The target is a bacterial ribosomal protein S6--L-glutamate ligase.

Target sequence: MYQLQKAKEIGFNIPNTIVTNNHKQLSEFVSDNANEVIIKPIRQGRIQLSDGVKTIFTNQVGKEVLENLIEYDLTPCIVQNLIQKEYELRITVVGDKVFSAKINSQENENTQTDWRKEKNPFFECYIPQEIENKCIKLLTELNISFGAIDLIKDKNGEYIFLEINPNGQWAWIEMETGLKISEAIINFLTTTE

Starting binder: QSLREMLEELMELYMRYMEDGRFESEEEVFEFADGYIDEEFPDVDEKDRDKANILAPLFFRSR

A model of the two together, with the target as the first chain:
């Protein structure tokens, strides 16, 4: 929640978001968001359901699933509206250097090639200068020099901030795209005290 | 200078070894870095060695 507030103050678009374990609040939020939401665990990526503990990070949840959840106790979760995305982005920031990659995870949501599920294809992509500047400002506001920012480009062309992780993955992104993130890290370490 | 050369060599080896799955823990990365620095950069001062030690966890957690 703190990072979403900071991102909003900087001028990022953010998803409609609540944190709740109250079934009534959850149902009202779902109705207010066209009966389509995602649920994110607050920690450890686990949620308790009637049939045991399940490891989740992000699940799209429809009305039918929510009706079943109302019958059980919920642990506190972050709930957000489902964004109709064109693609997802991973933005790696090193000091004032910005590296943008897109993730082709939504091109065909019901089918994937069966070549290997262990890698997500990353492709270098463009983002507007104003979005780059917001990314840099966010790191400054959080007093960190390195971070991975997850964005969505929605179907209307708007960039939506999802999260920032100061320990986010970057090495696989460099290997797949050729983005010189490692060089930027070395430059940062050699020019700072 | 020698700091940049050291960091570039470590990073190149880290990236190569990531493809091979060499390291199973952060401790292994630190142990590798310490040994490499002791052998290849024995005159490095403590300040520059500290910067190399920042690199190891940053790399390992990026996996």
């Amino acid at each position: 929640m703190y990072q979403l507030q900071k991102a909003k103050e900087i001028g990022f678009n953010i998803p409609n978001t609540i944190v709740t374990n109250n079934h009534k609040q959850l149902s009202e939020f779902v109705s207010d968001n066209a009966n389509e939401v995602i649920i994110k665990p607050i920690r450890q990526g686990r949620i308790q359901l009637s049939d045991g503990v399940k490891t989740i990070f992000t699940n799209q949840v429809g009305k039918e699933v929510l009706e079943n959840l109302i019958e059980y106790d919920l642990t506190p979760c972050i709930v957000q509206n489902l964004i109709q995305k064109e693609y997802e982005l991973r933005i790696t920031v090193v000091g004032d250097k910005v590296f943008s990659a897109k993730i082709n995870s939504q091109e065909n949501e019901n089918t994937q090639t069966d070549w290997r599920k262990e890698k997500n294809p990353f492709f270098e992509c463009y983002i507007p200068q104003e979005i780059e500047n917001k990314c840099i400002k966010l790191l400054t506001e959080l007093n960190i020099s390195f971070g991975a920012i997850d964005l969505i480009k929605d179907k209307n062309g708007e960039y939506i901030f999802l999260e920032i992780n100061p320990n986010g993955q970057w090495a696989w992104i460099e290997m797949e795209t050729g983005l010189k993130i490692s060089e930027a890290i070395i430059n940062f370490l050699t020019t700072t005290e | 200078q020698s700091l940049r050369e050291m960091l570039e060599e470590l990073m190149e080896l880290y990236m190569r070894y990531m493809e091979d799955g060499r390291f199973e823990s952060e401790e292994e990365v630190f142990e590798f870095a310490d040994g490499y620095i002791d052998e290849e950069f024995p005159d490095v001062d403590e300040k520059d060695r500290d910067k190399a030690n920042i690199l190891a966890p940053l790399f390992f957690r990026s996996r």

All structures and binding outcomes here are computed predictions, not measurements.

Problem: Could R4->Y, M11->E, M15->V and S62->Y tighten the predicted hold of the reference, the best design so far? Binder R4 touches target I186 and hydrogen-bonds to N187 and T190. Binder M11, M15 and S62 all touch target W170. (Throughout, numbers above 63 belong to the target.)

Solution: No, the predicted hold is far looser, and no reliable pose emerges. Placing a charge against W170 and I186 may be costly, though any of the edits could contribute. The starting design remains the reference.

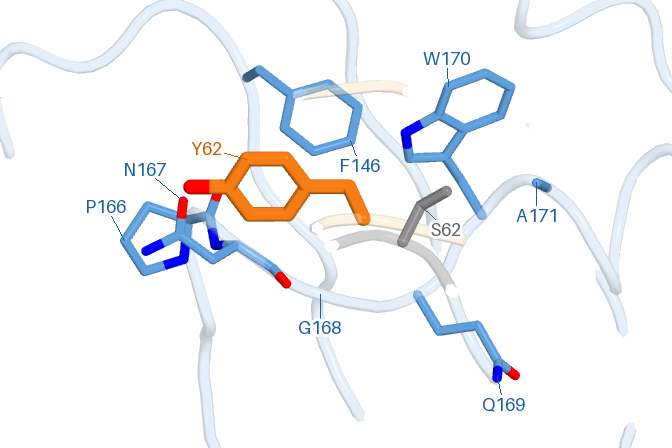
S62->Y is overlaid on the reference pose near target Q169, W170 and A171, with the old side chain gray, the new one orange and the target blue. These views use one predicted model apiece and draw its polar contacts as dashes; the discussion ignores those that don't recur across predictions.

Problem: Characterise the effect of K51->L and L58->N. Binder K51 hydrogen-bonds to the target backbone at L189 and T192, while L58 lies against F146 and I185.

Solution: Unfavourable: predicted binding suffers. L51 only grazes L189, and N58 touches and hydrogen-bonds to W170. That bond probably cannot repay the lost backbone bonds and hydrophobic packing. The reference stands.

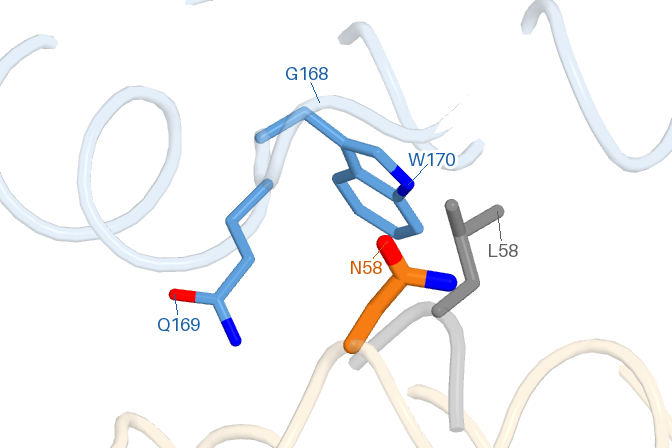
L58->N is shown near target Q169 and W170, with the old binder overlaid on the new pose.

Problem: Assess whether L7->M and L58->G damage binding. Binder L7 rests on target I186 and L189, and L58 on F146 and I185.

Solution: They do; modelled binding suffers, and both are dropped. M7 keeps leucine's partners, but G58 merely brushes W170 and A171. Glycine likely leaves a gap and loosens helix 3, despite new contacts nearby.

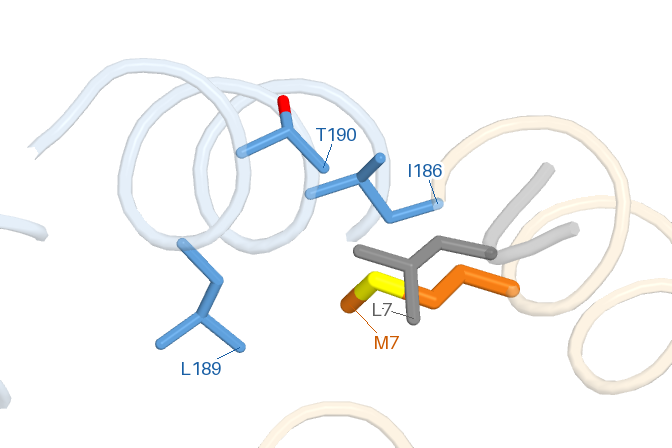
L7->M is shown beside target I186, L189 and T190.

Problem: Could L7->S and E8->D give a tighter hold? Both original helix 1 residues touch target I186, and L7 also reaches L189.

Solution: No, the computed hold is much looser, so the reference stays. S7 retains only I186, which D8 scarcely reaches. Short polar side chains probably cover this hydrophobic surface poorly.

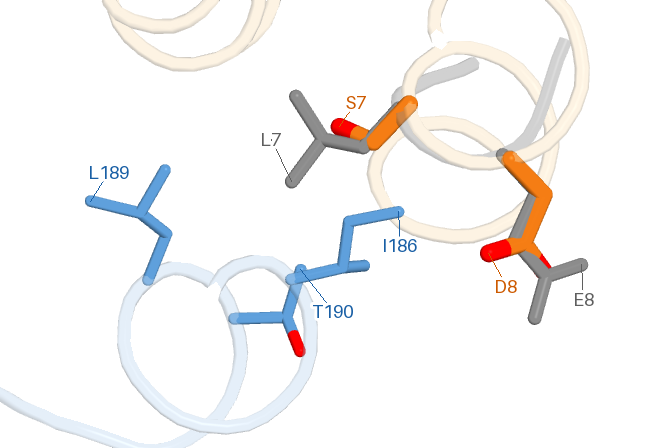
L7->S and E8->D are shown with target I186, L189 and T190.

Problem: Characterise the effect of L55->K and F59->Y in helix 3. Binder L55 sits against target L189, and F59 grazes W170.

Solution: Unfavourable: binding is predicted to suffer, and neither is kept. The pose shifts, and neither new residue holds a lasting target contact. The added charge and hydroxyl may favour water over these nonpolar partners.

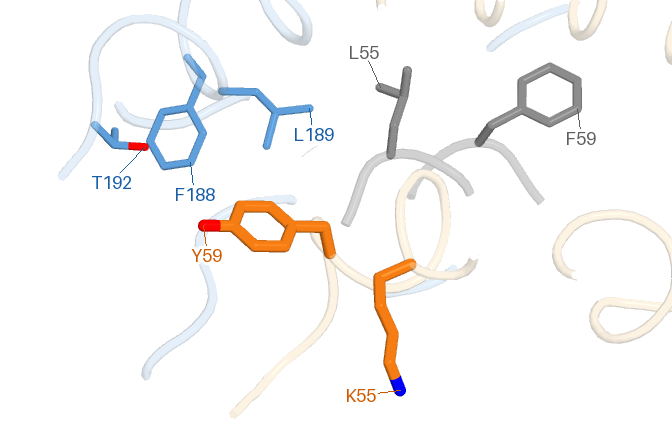
L55->K and F59->Y are shown near target L189 and T192, with the old binder overlaid on the new pose.

Problem: Assess whether R4->I, E19->L, K47->Q and R61->F damage binding. Binder R4 hydrogen-bonds to target N187 and T190, and E19 touches M175. K47 and R61 skim E193 and N167 respectively.

Solution: They do; expected binding falls, leaving the reference unchanged. L19 adds contact with W172, but I4 only rests on T190. Isoleucine cannot supply arginine's side-chain hydrogen bonds, which may outweigh that gain.

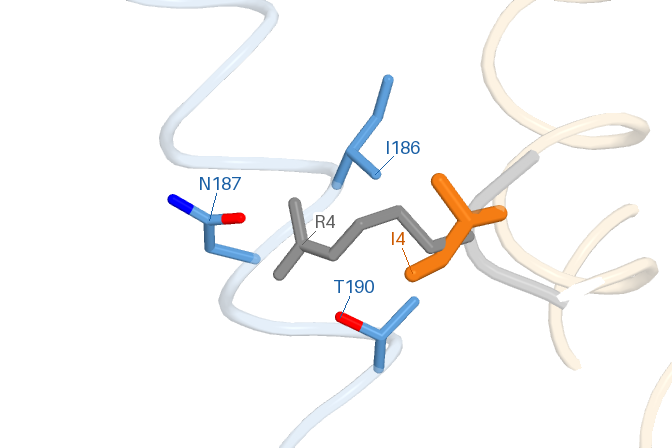
R4->I is shown with target I186, N187 and T190.

Problem: Could L7->R and K51->A tighten the hold? Both original residues meet target L189, L7 by packing and K51 by a hydrogen bond to its backbone.

Solution: No, the predicted hold is far looser, with no dependable pose, and the pair is discarded. Arginine presumably brings charge to a hydrophobic patch, while alanine removes a hydrogen-bond donor.

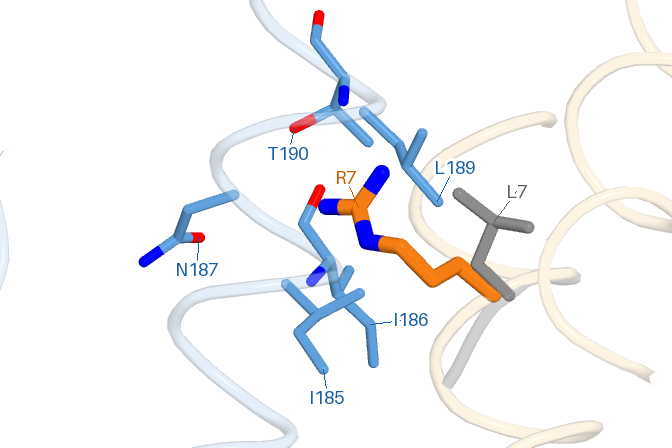
L7->R is overlaid on the reference pose near target I186 and L189.

Problem: Characterise the effect of L3->M and M11->V. Binder L3 touches target T190, while M11 spans W170, S182 and I186.

Solution: Unfavourable: modelled binding declines, and the reference stands. M3 still touches T190, but V11 loses W170, and binder E8 slips off I186. Valine seems too short to bridge this surface.

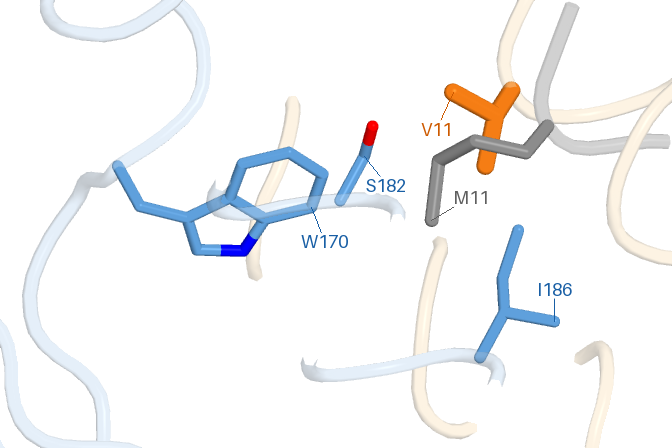
M11->V is shown with target W170, S182 and I186.

Problem: Assess whether L7->F, E8->R, K47->L and K51->Y damage binding. Binder L7 and E8 share target I186, K47 brushes E193, and K51 bonds to the backbone of L189 and T192.

Solution: They do; predicted binding suffers greatly, and none is kept. No trustworthy pose is available to explain why, although two new aromatic rings might crowd L189.

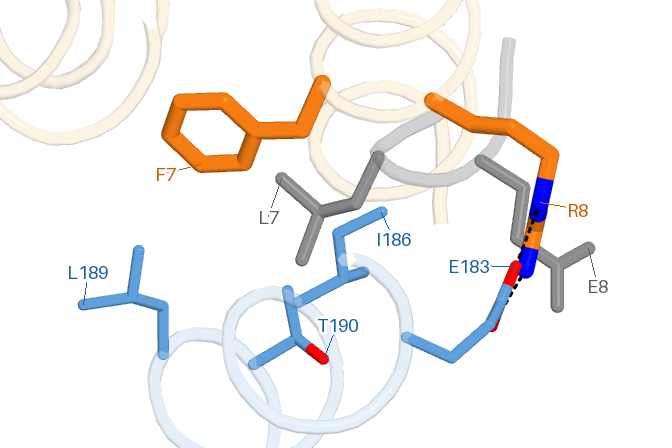
L7->F and E8->R are shown near target I186, L189 and T190.

Problem: Could L7->K, I54->V, L58->V and R63->E give a tighter hold? Binder L7, L58 and, lightly, I54 cover the target patch around I185 and L189. R63's backbone hydrogen-bonds to Q169.

Solution: No, a far looser hold is expected, and the pose is uncertain. Adding charge at position 7 while shortening two hydrophobic side chains plausibly undermines that patch. The reference stays.

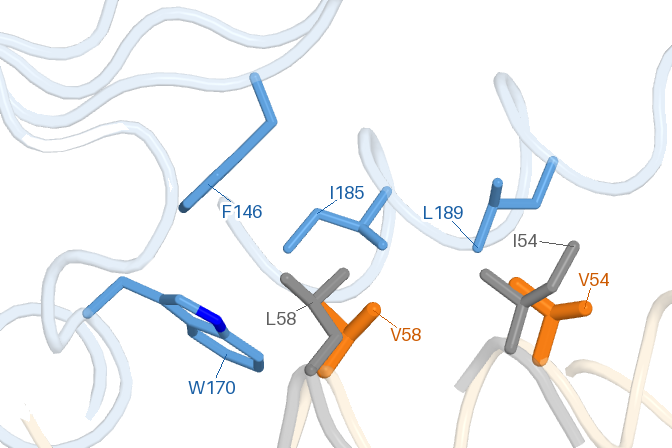
L58->V and I54->V are shown with target F146, W170, I185 and L189.

Problem: Characterise the effect of L3->N, L7->I, M18->V and E19->Q. Binder L3 touches target T190, L7 touches I186 and L189, M18 covers A171, W172 and M175, and E19 meets M175.

Solution: Unfavourable: computed binding suffers, and all are dropped. N3 and V18 make only glancing contacts, I7 trades L189 for T190, and binder K51 loses its backbone bonds. Helix 1 probably fits less closely at both ends.

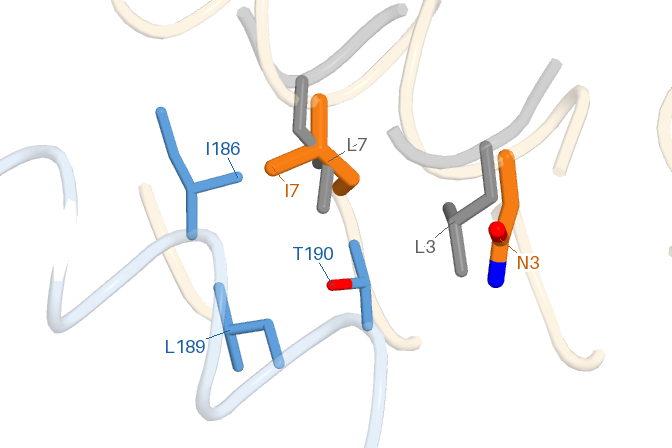
L7->I and L3->N are shown with target I186, L189 and T190.

Problem: Assess whether L3->Y and E8->K damage binding. Binder L3 leans on target T190, and E8 on I186.

Solution: They do; predicted binding weakens, so the reference remains. Both new residues keep those partners, yet binder K51 loses its bonds to L189 and T192. The bulkier tyrosine may disturb that corner.

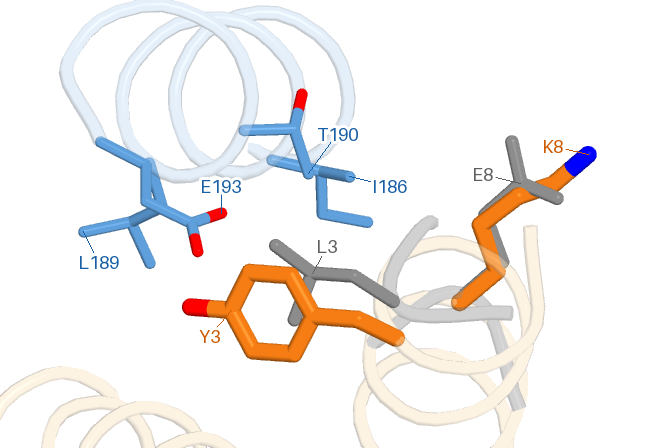
L3->Y and E8->K are shown with target I186, T190 and E193.

Problem: Could F30->L and R63->Q tighten the hold? Binder F30, in helix 2, has no lasting target contact, and the terminal R63 bonds through its backbone to target Q169.

Solution: Yes, a tighter hold is predicted, and this design becomes the reference. L30 also stays clear of the target, and Q63 just brushes Q169 and W172. The contacts do not explain the gain.

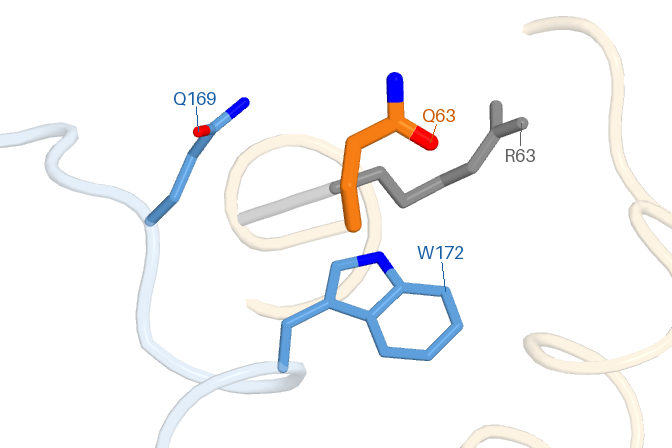
R63->Q is shown with target Q169 and W172.

Problem: Characterise the effect of M11->L, K51->R, L55->F and Q63->A. Binder M11 spans target W170, S182 and I186, K51 bonds to the backbone of L189 and T192, L55 touches L189, and Q63 grazes Q169 and W172.

Solution: Unfavourable: modelled binding suffers heavily, and none is kept. R51 forms a salt bridge with E193 and F55 adds W170 and I185, but the backbone bonds vanish, L11 loses I186 and A63 disengages. The lost contacts apparently matter more than the new ones.

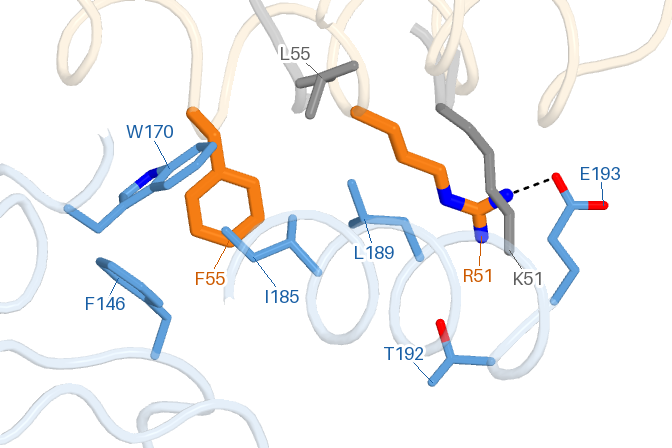
K51->R and L55->F are shown with target W170, I185, L189 and E193.

Problem: Assess whether Q1->S, M15->F, R61->H and S62->A damage binding. Binder Q1 is off the interface, M15 now touches target E174 and M175, R61 hydrogen-bonds to N167, and S62 rests on W170.

Solution: They don't; predicted binding improves, making this the reference. F15 extends to W170, A171 and S182, and H61 touches N167 without the bond. A62 nestles against W170 and A171, forming a backbone-to-backbone hydrogen bond with A171. Binder L58 and F59 also settle onto W170. Fuller nonpolar cover of this tryptophan likely helps, though no edit is tested alone.

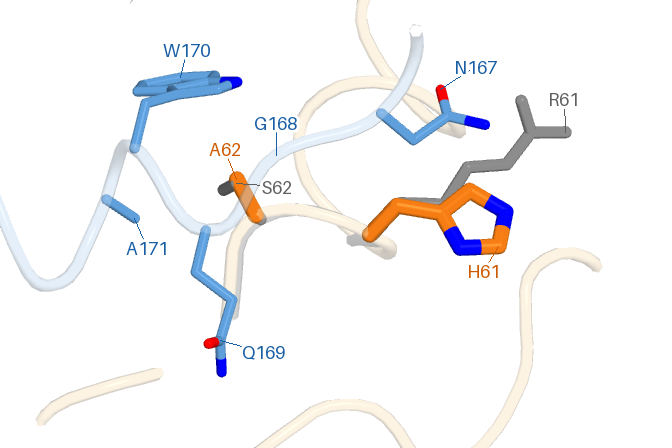
S62->A and R61->H are shown with target N167, W170 and A171.

Problem: Could L55->V and A62->G give a tighter hold? Binder L55 touches target L189, while A62 contacts W170 and A171 and bonds to the latter's backbone.

Solution: No, the predicted hold is looser, and the reference stands. V55 scarcely reaches I185 and L189, and G62 only grazes Q169. Smaller side chains probably leave gaps, and glycine may fray the helix end.

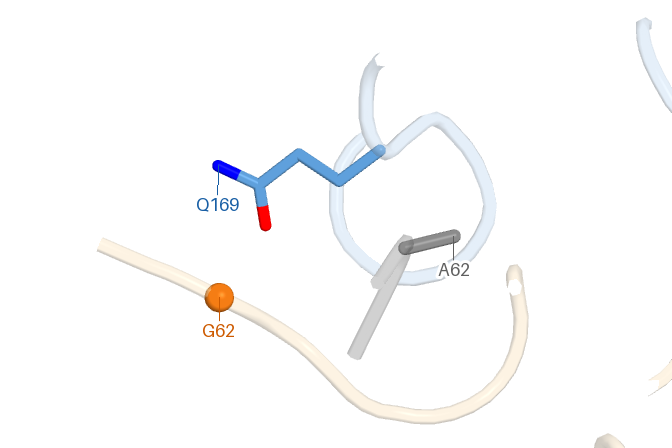
A62->G is shown near target Q169, with the old binder overlaid on the new pose.

The best design carries Q1->S, M15->F, F30->L, R61->H, S62->A and R63->Q. It is predicted to bind far better than the start, with a confidently modelled interface.

Final binder: SSLREMLEELMELYFRYMEDGRFESEEEVLEFADGYIDEEFPDVDEKDRDKANILAPLFFHAQ

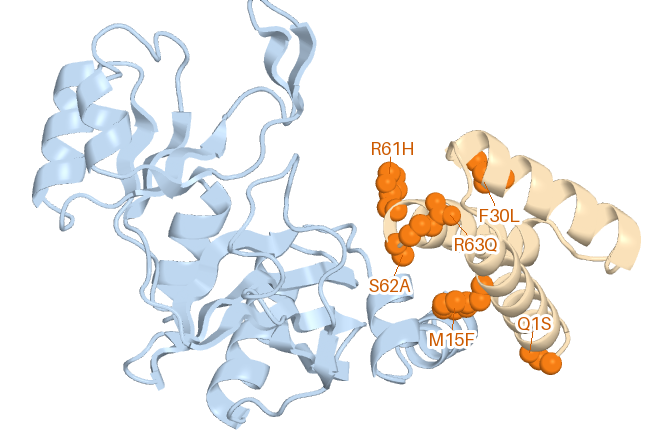
The final complex shows the target in pale blue, the binder in pale orange and the changed side chains as orange spheres.

For this target, the predictions favour hydrophobic cover from binder helices 1 and 3. Leucines at 7, 55 and 58 suit the target patch of F146, I185, I186 and L189. Around target W170, A171 and M175, they favour long methionines at 11 and 18, an aromatic ring at 15 and a small alanine at 62. At the rim, binder R4 supplies hydrogen bonds to N187 and T190, and K51 to the backbone of L189 and T192.

Because edits came in groups, these preferences are inferences. The predictions discourage charged or polar residues at 7, 11, 55 and 58, shortened hydrophobic side chains, glycine at 58 or 62, and trading K51's backbone bonds for other contacts.